Q: A phenylalanine offers its aromatic ring from a loop of the target, a copper-binding protein from Nocardia, and the starting design is a 77-residue minibinder.

Target: MTPRRGWGTKRQALTTLAALSALALAACSSGGGDPGAATDRESAITSSPGNSTQIAVSENEFSINIANPPSTAGAYTFVVENSGSVSHDLAIEGPGVESRRTPRIERGESGELAVDLEPGTYTLWCSVGNHRELGMSTEIIVS

Starting binder: QPRRLNLTLDDLAALVTRERRRGNFAMAERARRVLDAARAAPRPRARFRLPVPGVPYALTERDDNGDLVVSLEIFPQ

The two are predicted to dock like this:
Amino acid sequence: MTPRRGWGTKRQALTTLAALSALALAACSSGGGDPGAATDRESAITSSPGNSTQIAVSENEFSINIANPPSTAGAYTFVVENSGSVSHDLAIEGPGVESRRTPRIERGESGELAVDLEPGTYTLWCSVGNHRELGMSTEIIVS
Amino acid sequence: QPRRLNLTLDDLAALVTRERRRGNFAMAERARRVLDAARAAPRPRARFRLPVPGVPYALTERDDNGDLVVSLEIFPQ
Repeated sequence: MTPRRGWGTKRQALTTLAALSALALAACSSGGGDPGAATDRESAITSSPGNSTQIAVSENEFSINIANPPSTAGAYTFVVENSGSVSHDLAIEGPGVESRRTPRIERGESGELAVDLEPGTYTLWCSVGNHRELGMSTEIIVS
Repeated sequence: QPRRLNLTLDDLAALVTRERRRGNFAMAERARRVLDAARAAPRPRARFRLPVPGVPYALTERDDNGDLVVSLEIFPQ
């Protein structure tokens, strides 16, 4: 029996459970600011919000937390808040979704990723460095 | 089978903090020793031996953002 030191091998297994923050309805209230300014948001070159359901995601070192993951097919926008102290992103892969990810999200900032989900299993991870191997990977099942 | 991790110095510092909060002091100390060694060898490409069980070597390089990245091979022990 080789001696064990409680490095790496123990880390990964412990903390995979999404802490259940009830952030289901982070209504995107920022847009309605000024009245009548119907012209779209400039930063989004019209990539804006069709009829999609927003999914709140919180990331830190080194977890991805999704309190209310999508469970049915449809159009979703992942709204990813970096509540940690290092950079993160969110990547997703699965049926009909290939190589999609947010830009790098600096500490204290947020990013968005809009996707259309089909029935199947999706893998979500942080692609920064080796954050995935440190615990930033999760799956969602869409039916 | 060995694993490979590529961590910035900030990632390493965050790892030390996380392992201390979890009470994993042996792992936190190993990560701290790697961090200290990387800081002490600031050349863009340096390879050095670590006195850390299961992590015999580190290689440092700068990534495209200019951050110093430490590459570790981690052997199960």

How do they meet?

A: The binder's first helix sets Ala14, Leu15 and Arg18 against that ring, target Phe62, and Asp11 against target His131. On its first strand, Leu5 and Asn6 meet target Asn130. All structures and outcomes here are computed predictions, judged at the interface rather than measured.

Q: What does Asp11Val + Asn24Gln do to the binder?

A: It comes out far behind the starting template in the prediction. Asp11 lies against target His131 and hydrogen-bonds to it, whereas Asn24, in a loop, has no lasting contact. Valine's side chain cannot make that bond, which may explain why the mutant has no reliable placement, though neither mutation is isolated.

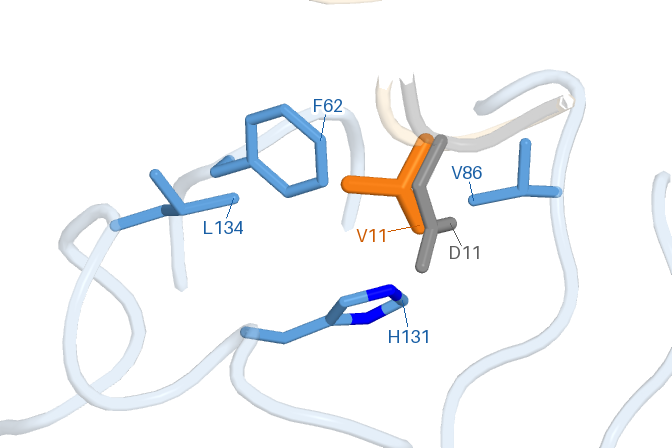
Asp11Val overlaid on the template's pose, with the old side chain gray, the new one orange, and target Phe62, Val86, His131 and Leu134 blue. These views use one predicted model apiece and draw its polar contacts as dashes; the text follows the consensus of the predictions, so the two can differ.

Q: And Asn6Tyr alone?

A: That is predicted to weaken binding greatly. Asn6 hydrogen-bonds with target Asn130 through both backbone and side chain, and with tyrosine the docking becomes uncertain. In this template, the small amide may suit the target's loop better than a bulky ring.

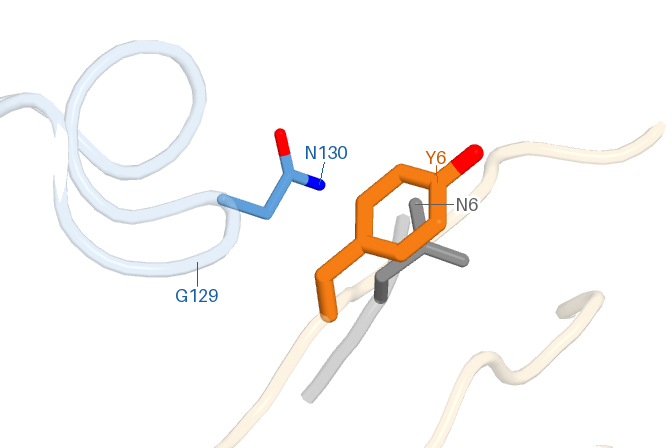
Asn6Tyr beside target Gly129 and Asn130.

Q: How does Ala14Gln + Ala26Asp + Arg30Glu fare?

A: It is inferior by the score. Ala14 nestles against target Glu61 and Phe62, while the other positions, on the second helix, make no regular contact. The mutant finds no dependable pose. Glutamine may be too long for alanine's place, but the added negative charge could also matter.

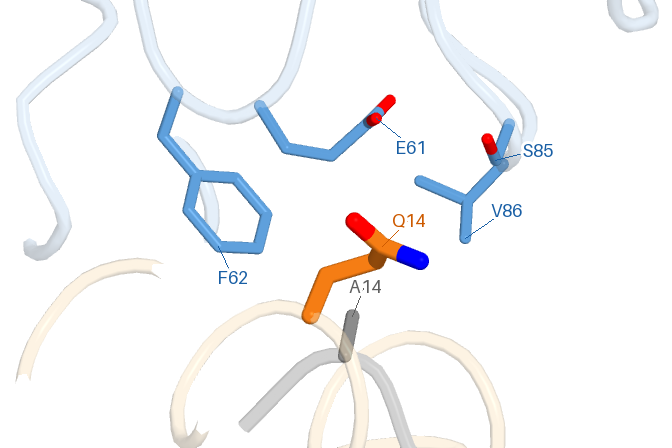
Ala14Gln with target Glu61, Phe62, Ser85 and Val86.

Q: What about Arg32Gln + Ala46Gly?

A: This mutant comes out ahead in the prediction and becomes the template. Neither position 32, on the second helix, nor 46, in a loop, holds a target contact before or after. The binder shifts, however, and its Leu15 now reaches target Leu134. That hydrophobic contact may be an indirect benefit of either mutation or both.

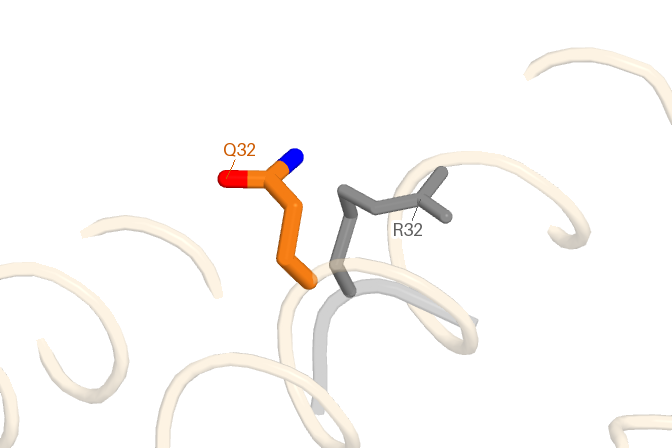
Arg32Gln, with no target residue near enough to draw.

Q: On that template, what comes of Asn6Tyr + Thr60Ala + Leu68Tyr?

A: It is predicted to strengthen binding, and all three mutations carry forward. In the shifted template, Asn6 makes only a backbone hydrogen bond to target Asn130, and tyrosine preserves it. Positions 60 and 68, on the third and fourth strands, stay out of steady contact. Tyrosine's earlier setback therefore seems to depend on context, perhaps the pose or its companion mutations. The contacts do not explain the gain itself.

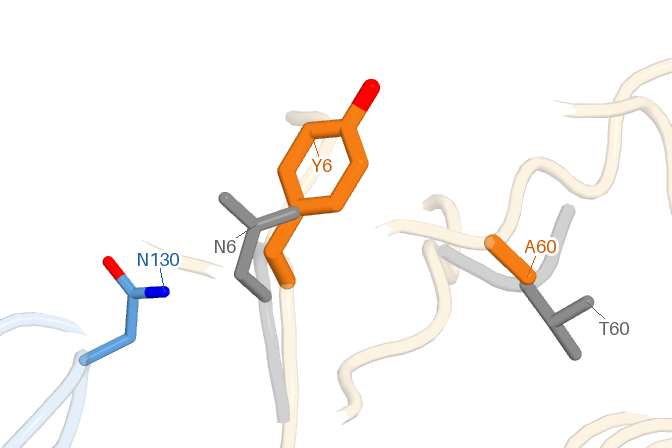
Asn6Tyr and Thr60Ala, shown with target Asn130.

Q: What happens with Leu5His + Leu15Trp?

A: By the score, it is far inferior. Leu5 now rests against target Asn130, Glu133 and Leu134, and Leu15 against Phe62 and Leu134. The mutant cannot be placed with confidence. Histidine is more polar than leucine and tryptophan much larger, so either could spoil this packing.

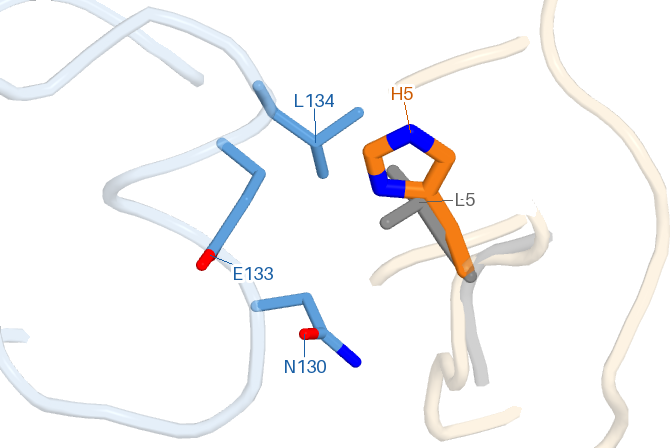
Leu5His overlaid on the template's pose, near target Asn130, Glu133 and Leu134.

Q: And Phe48Tyr?

A: It comes out about level in the prediction, so the template keeps phenylalanine. Neither ring engages the target steadily from the second strand. Elsewhere, binder Arg3 gains a hydrogen bond to the backbone of target Glu133, while Leu15 loses touch with target Leu134, and these changes may offset each other.

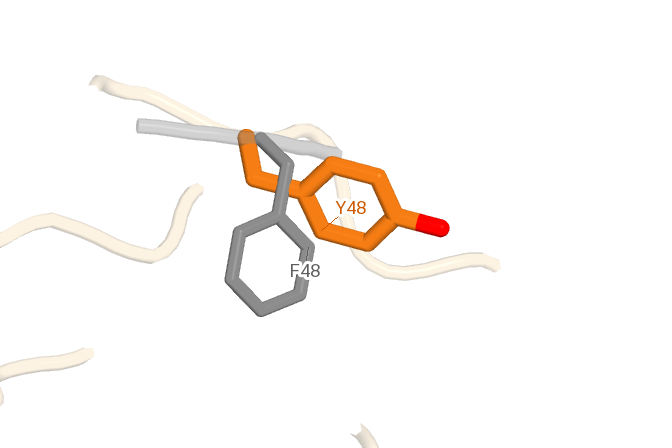
Phe48Tyr, with no target residue within drawing range.

Q: How about Tyr6Asn + Ala14Lys?

A: Binding is predicted to weaken sharply. The template has Tyr6 bonded through backbone to target Asn130 and Ala14 tucked against Glu61 and Phe62, but the mutant has no settled pose. Lysine might be expected to attract Glu61, yet it may lack room, like glutamine. The reversion at position 6 could also be responsible.

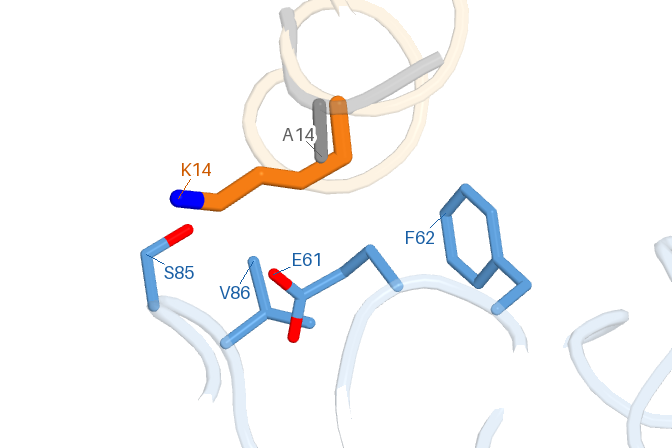
Ala14Lys overlaid on the template's pose, with target Glu61, Phe62, Ser85 and Val86.

Q: What does Asp11Trp do by itself?

A: It falls far behind in the prediction. A small carboxylate that hydrogen-bonds to target His131 gives way to a large, mostly nonpolar ring system, and no convincing pose remains. This single mutation ties the loss to position 11. Together with the valine mutant, it suggests that hydrophobic contact is no substitute for the polar pairing.

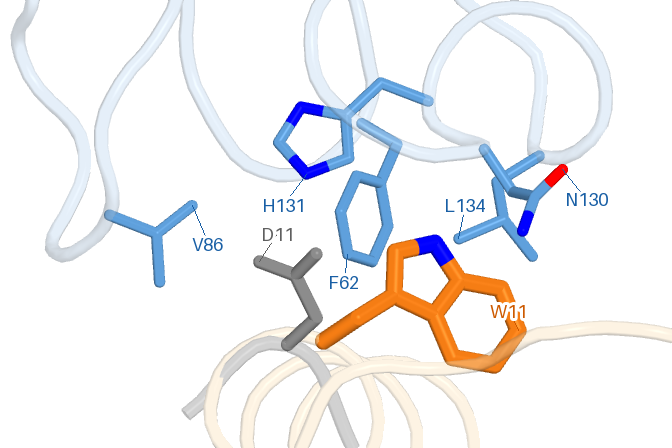
Asp11Trp overlaid on the template's pose, among target Phe62, Val86, Asn130, His131 and Leu134.

Q: What is the result of Tyr6Asn + Arg43Glu + Asn65Asp?

A: The mutant is greatly inferior by the score. Asparagine keeps the backbone hydrogen bond to target Asn130, and loop positions 43 and 65 have no stable contact in either form. Still, the binder moves, and its Leu15 comes away from target Leu134. The reversion or the extra negative charge might drive that movement.

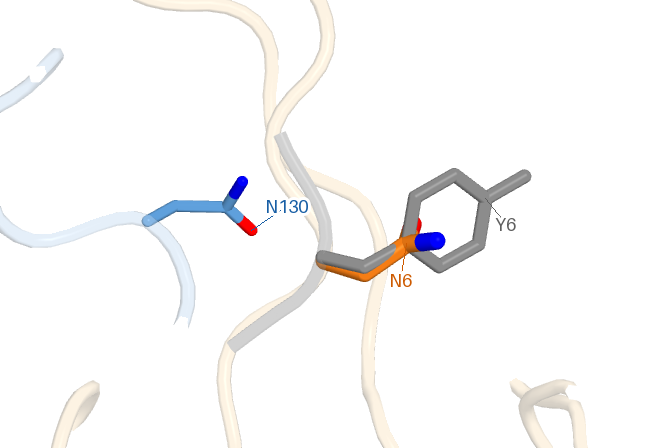
Tyr6Asn next to target Asn130.

Q: And Ala14Lys + Arg18Asn?

A: The prediction puts it far behind. Ala14 meets target Glu61 and Phe62, while Arg18 lies against Phe62 and hydrogen-bonds to the backbone of target Leu134. The mutant's placement is unresolved. Asparagine is probably too short to do both of arginine's jobs, and lysine may again crowd position 14.

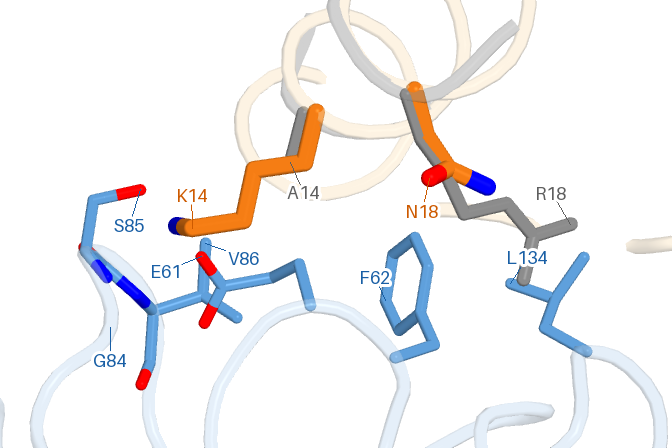
Ala14Lys and Arg18Asn overlaid on the template's pose, with target residues including Glu61, Phe62 and Leu134.

Q: Where does Leu5Tyr + Asp11His land?

A: It is predicted to weaken binding substantially. Rings replace both the leucine against target Asn130, Glu133 and Leu134 and the aspartate paired with His131, leaving no trustworthy pose. Histidine can hydrogen-bond, but it lacks aspartate's negative charge and compact shape. Either mutation could account for the loss.

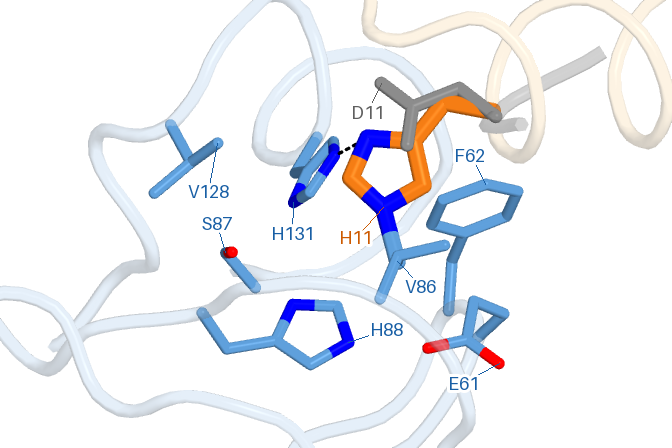
Asp11His amid target residues including Phe62, Val86, His88 and His131.

Q: What about Arg3His + Tyr6Leu + Asp10Met?

A: That is far inferior by the score. Arg3, on the first strand, only grazes target Glu133, and Asp10, on the first helix, just brushes Val86. Leucine could in principle keep Tyr6's backbone bond to target Asn130, so these contacts do little to explain why the mutant loses a clear pose.

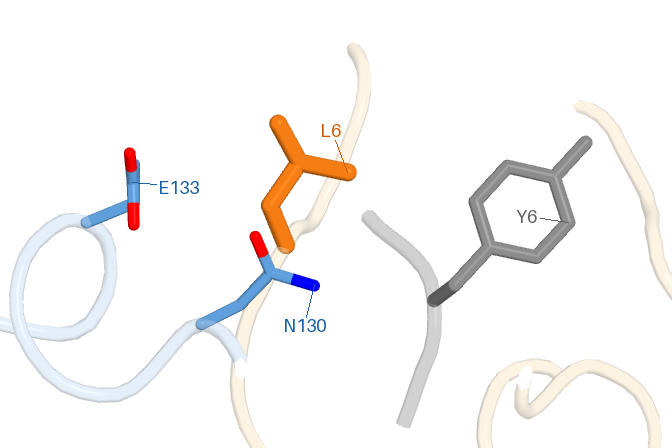
Tyr6Leu overlaid on the template's pose, near target Asn130 and Glu133.

Q: And Arg18Glu alone?

A: It comes out far behind in the prediction, without a reliable docking. Arginine can lie along target Phe62 while donating a hydrogen bond to the Leu134 backbone. Glutamate is shorter, cannot donate that bond, and brings negative charge near target Glu61. Position 18 therefore appears to need reach as well as a donor.

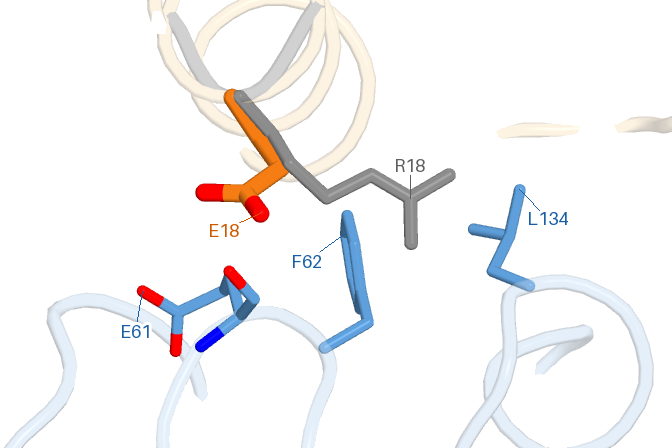
Arg18Glu overlaid on the template's pose, facing target Glu61, Phe62 and Leu134.

Q: What does Leu72Ile do?

A: It is superior by the score and becomes the template. Neither residue has a consistent target contact from the fourth strand, but binder Leu7 now settles against target Leu134 as Leu15 leaves it. Isoleucine branches close to the backbone and generally suits strands, so it may adjust the fold that presents the first strand.

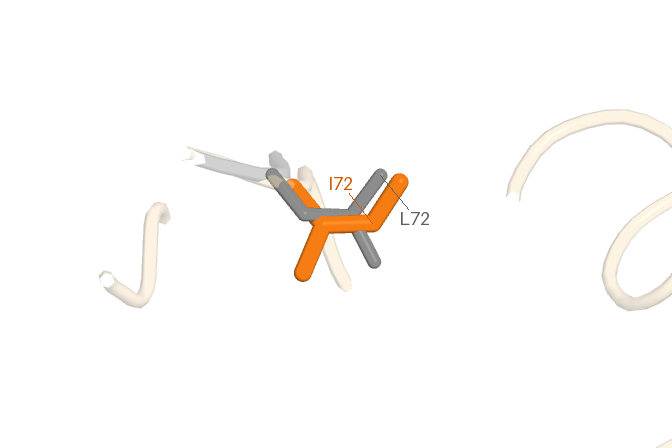
Leu72Ile, with no target residue close enough to show.

Q: How does Asp11Tyr + Arg18Tyr compare?

A: A large weakening of binding is predicted. The mutations remove the side chains that hydrogen-bond to target His131 and the Leu134 backbone, and the pose becomes uncertain. Tyrosine could conceivably stack on target Phe62, but its rigid ring probably cannot reproduce the geometry of aspartate or arginine.

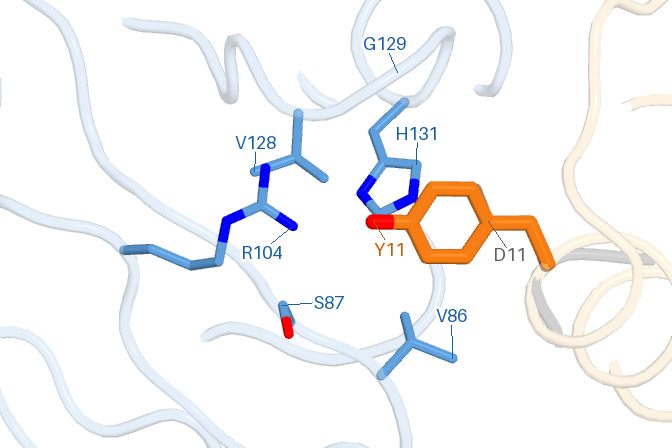
Asp11Tyr overlaid on the template's pose, with target residues including Val86, Val128 and His131.

Q: And Leu5Phe + Val69Leu + Ser71Glu?

A: The mutant ends up far behind in the prediction. Phenylalanine touches target Glu133 and Leu134, as Leu5 does in this template, and positions 69 and 71, on the fourth strand, form no lasting contacts. Binder Leu7, however, loses its hold on Leu134. The larger ring may displace it, or the fourth-strand mutations may alter the fold.

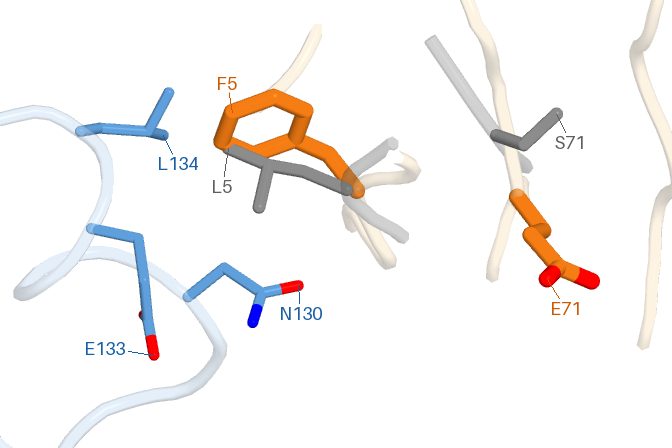
Leu5Phe and Ser71Glu, shown with target Asn130, Glu133 and Leu134.

Q: What comes of Tyr6Asn + Leu7Arg?

A: It is inferior by a wide margin in the score. Tyr6 supplies the backbone bond to target Asn130 and Leu7 leans on Leu134, while the mutant has no well-defined placement. Charged arginine is a plausible mismatch for that nonpolar neighbour, although every mutant restoring Asn6 also falls far behind.

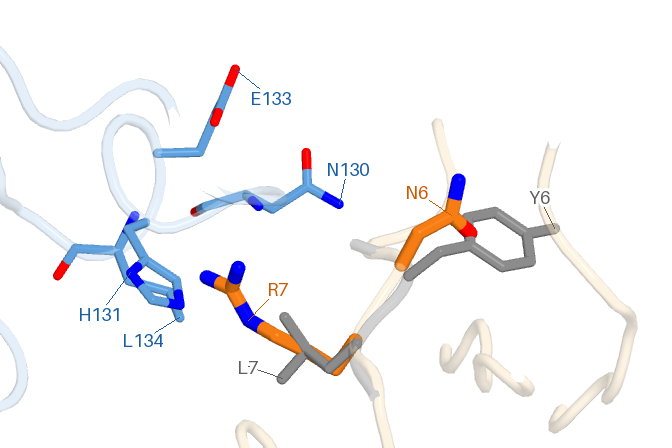
Leu7Arg and Tyr6Asn overlaid on the template's pose, with target Asn130, His131, Glu133 and Leu134.

Q: Which design is best overall?

A: The template carrying Asn6Tyr + Arg32Gln + Ala46Gly + Thr60Ala + Leu68Tyr + Leu72Ile comes out far ahead of the start in the prediction, with a confidently modelled interface.

Its sequence: QPRRLYLTLDDLAALVTRERRRGNFAMAERAQRVLDAARAAPRPRGRFRLPVPGVPYALAERDDNGDYVVSIEIFPQ

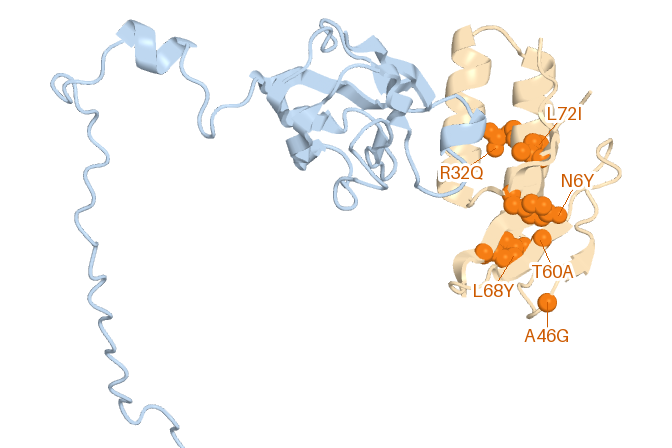
The whole final complex, with the target pale blue, the binder pale orange, and side chains that differ from the start as orange spheres.

Q: So what does this target want from a binder?

A: On the binder's first helix, the predictions favor a compact acid, Asp11, at target His131, and a long hydrogen-bond donor, Arg18, spanning target Phe62 and the Leu134 backbone. Single mutations support both. A small Ala14 and an aliphatic Leu15 complete the packing around Phe62, though their evidence comes from combined mutations.

On the strands, the favored design sets hydrophobic Leu5, Leu7 and Ile74 against target Leu134, with a backbone hydrogen bond from position 6 to target Asn130. Tyrosine there suits the later templates but not the starting one.

The predictions disfavor mutants that replace Asp11 or Arg18, lengthen position 14, put rings at 5 or 15, or add charge at 7. They favor keeping those side chains and adjusting the supporting fold, since every gain includes a mutation with no steady target contact of its own.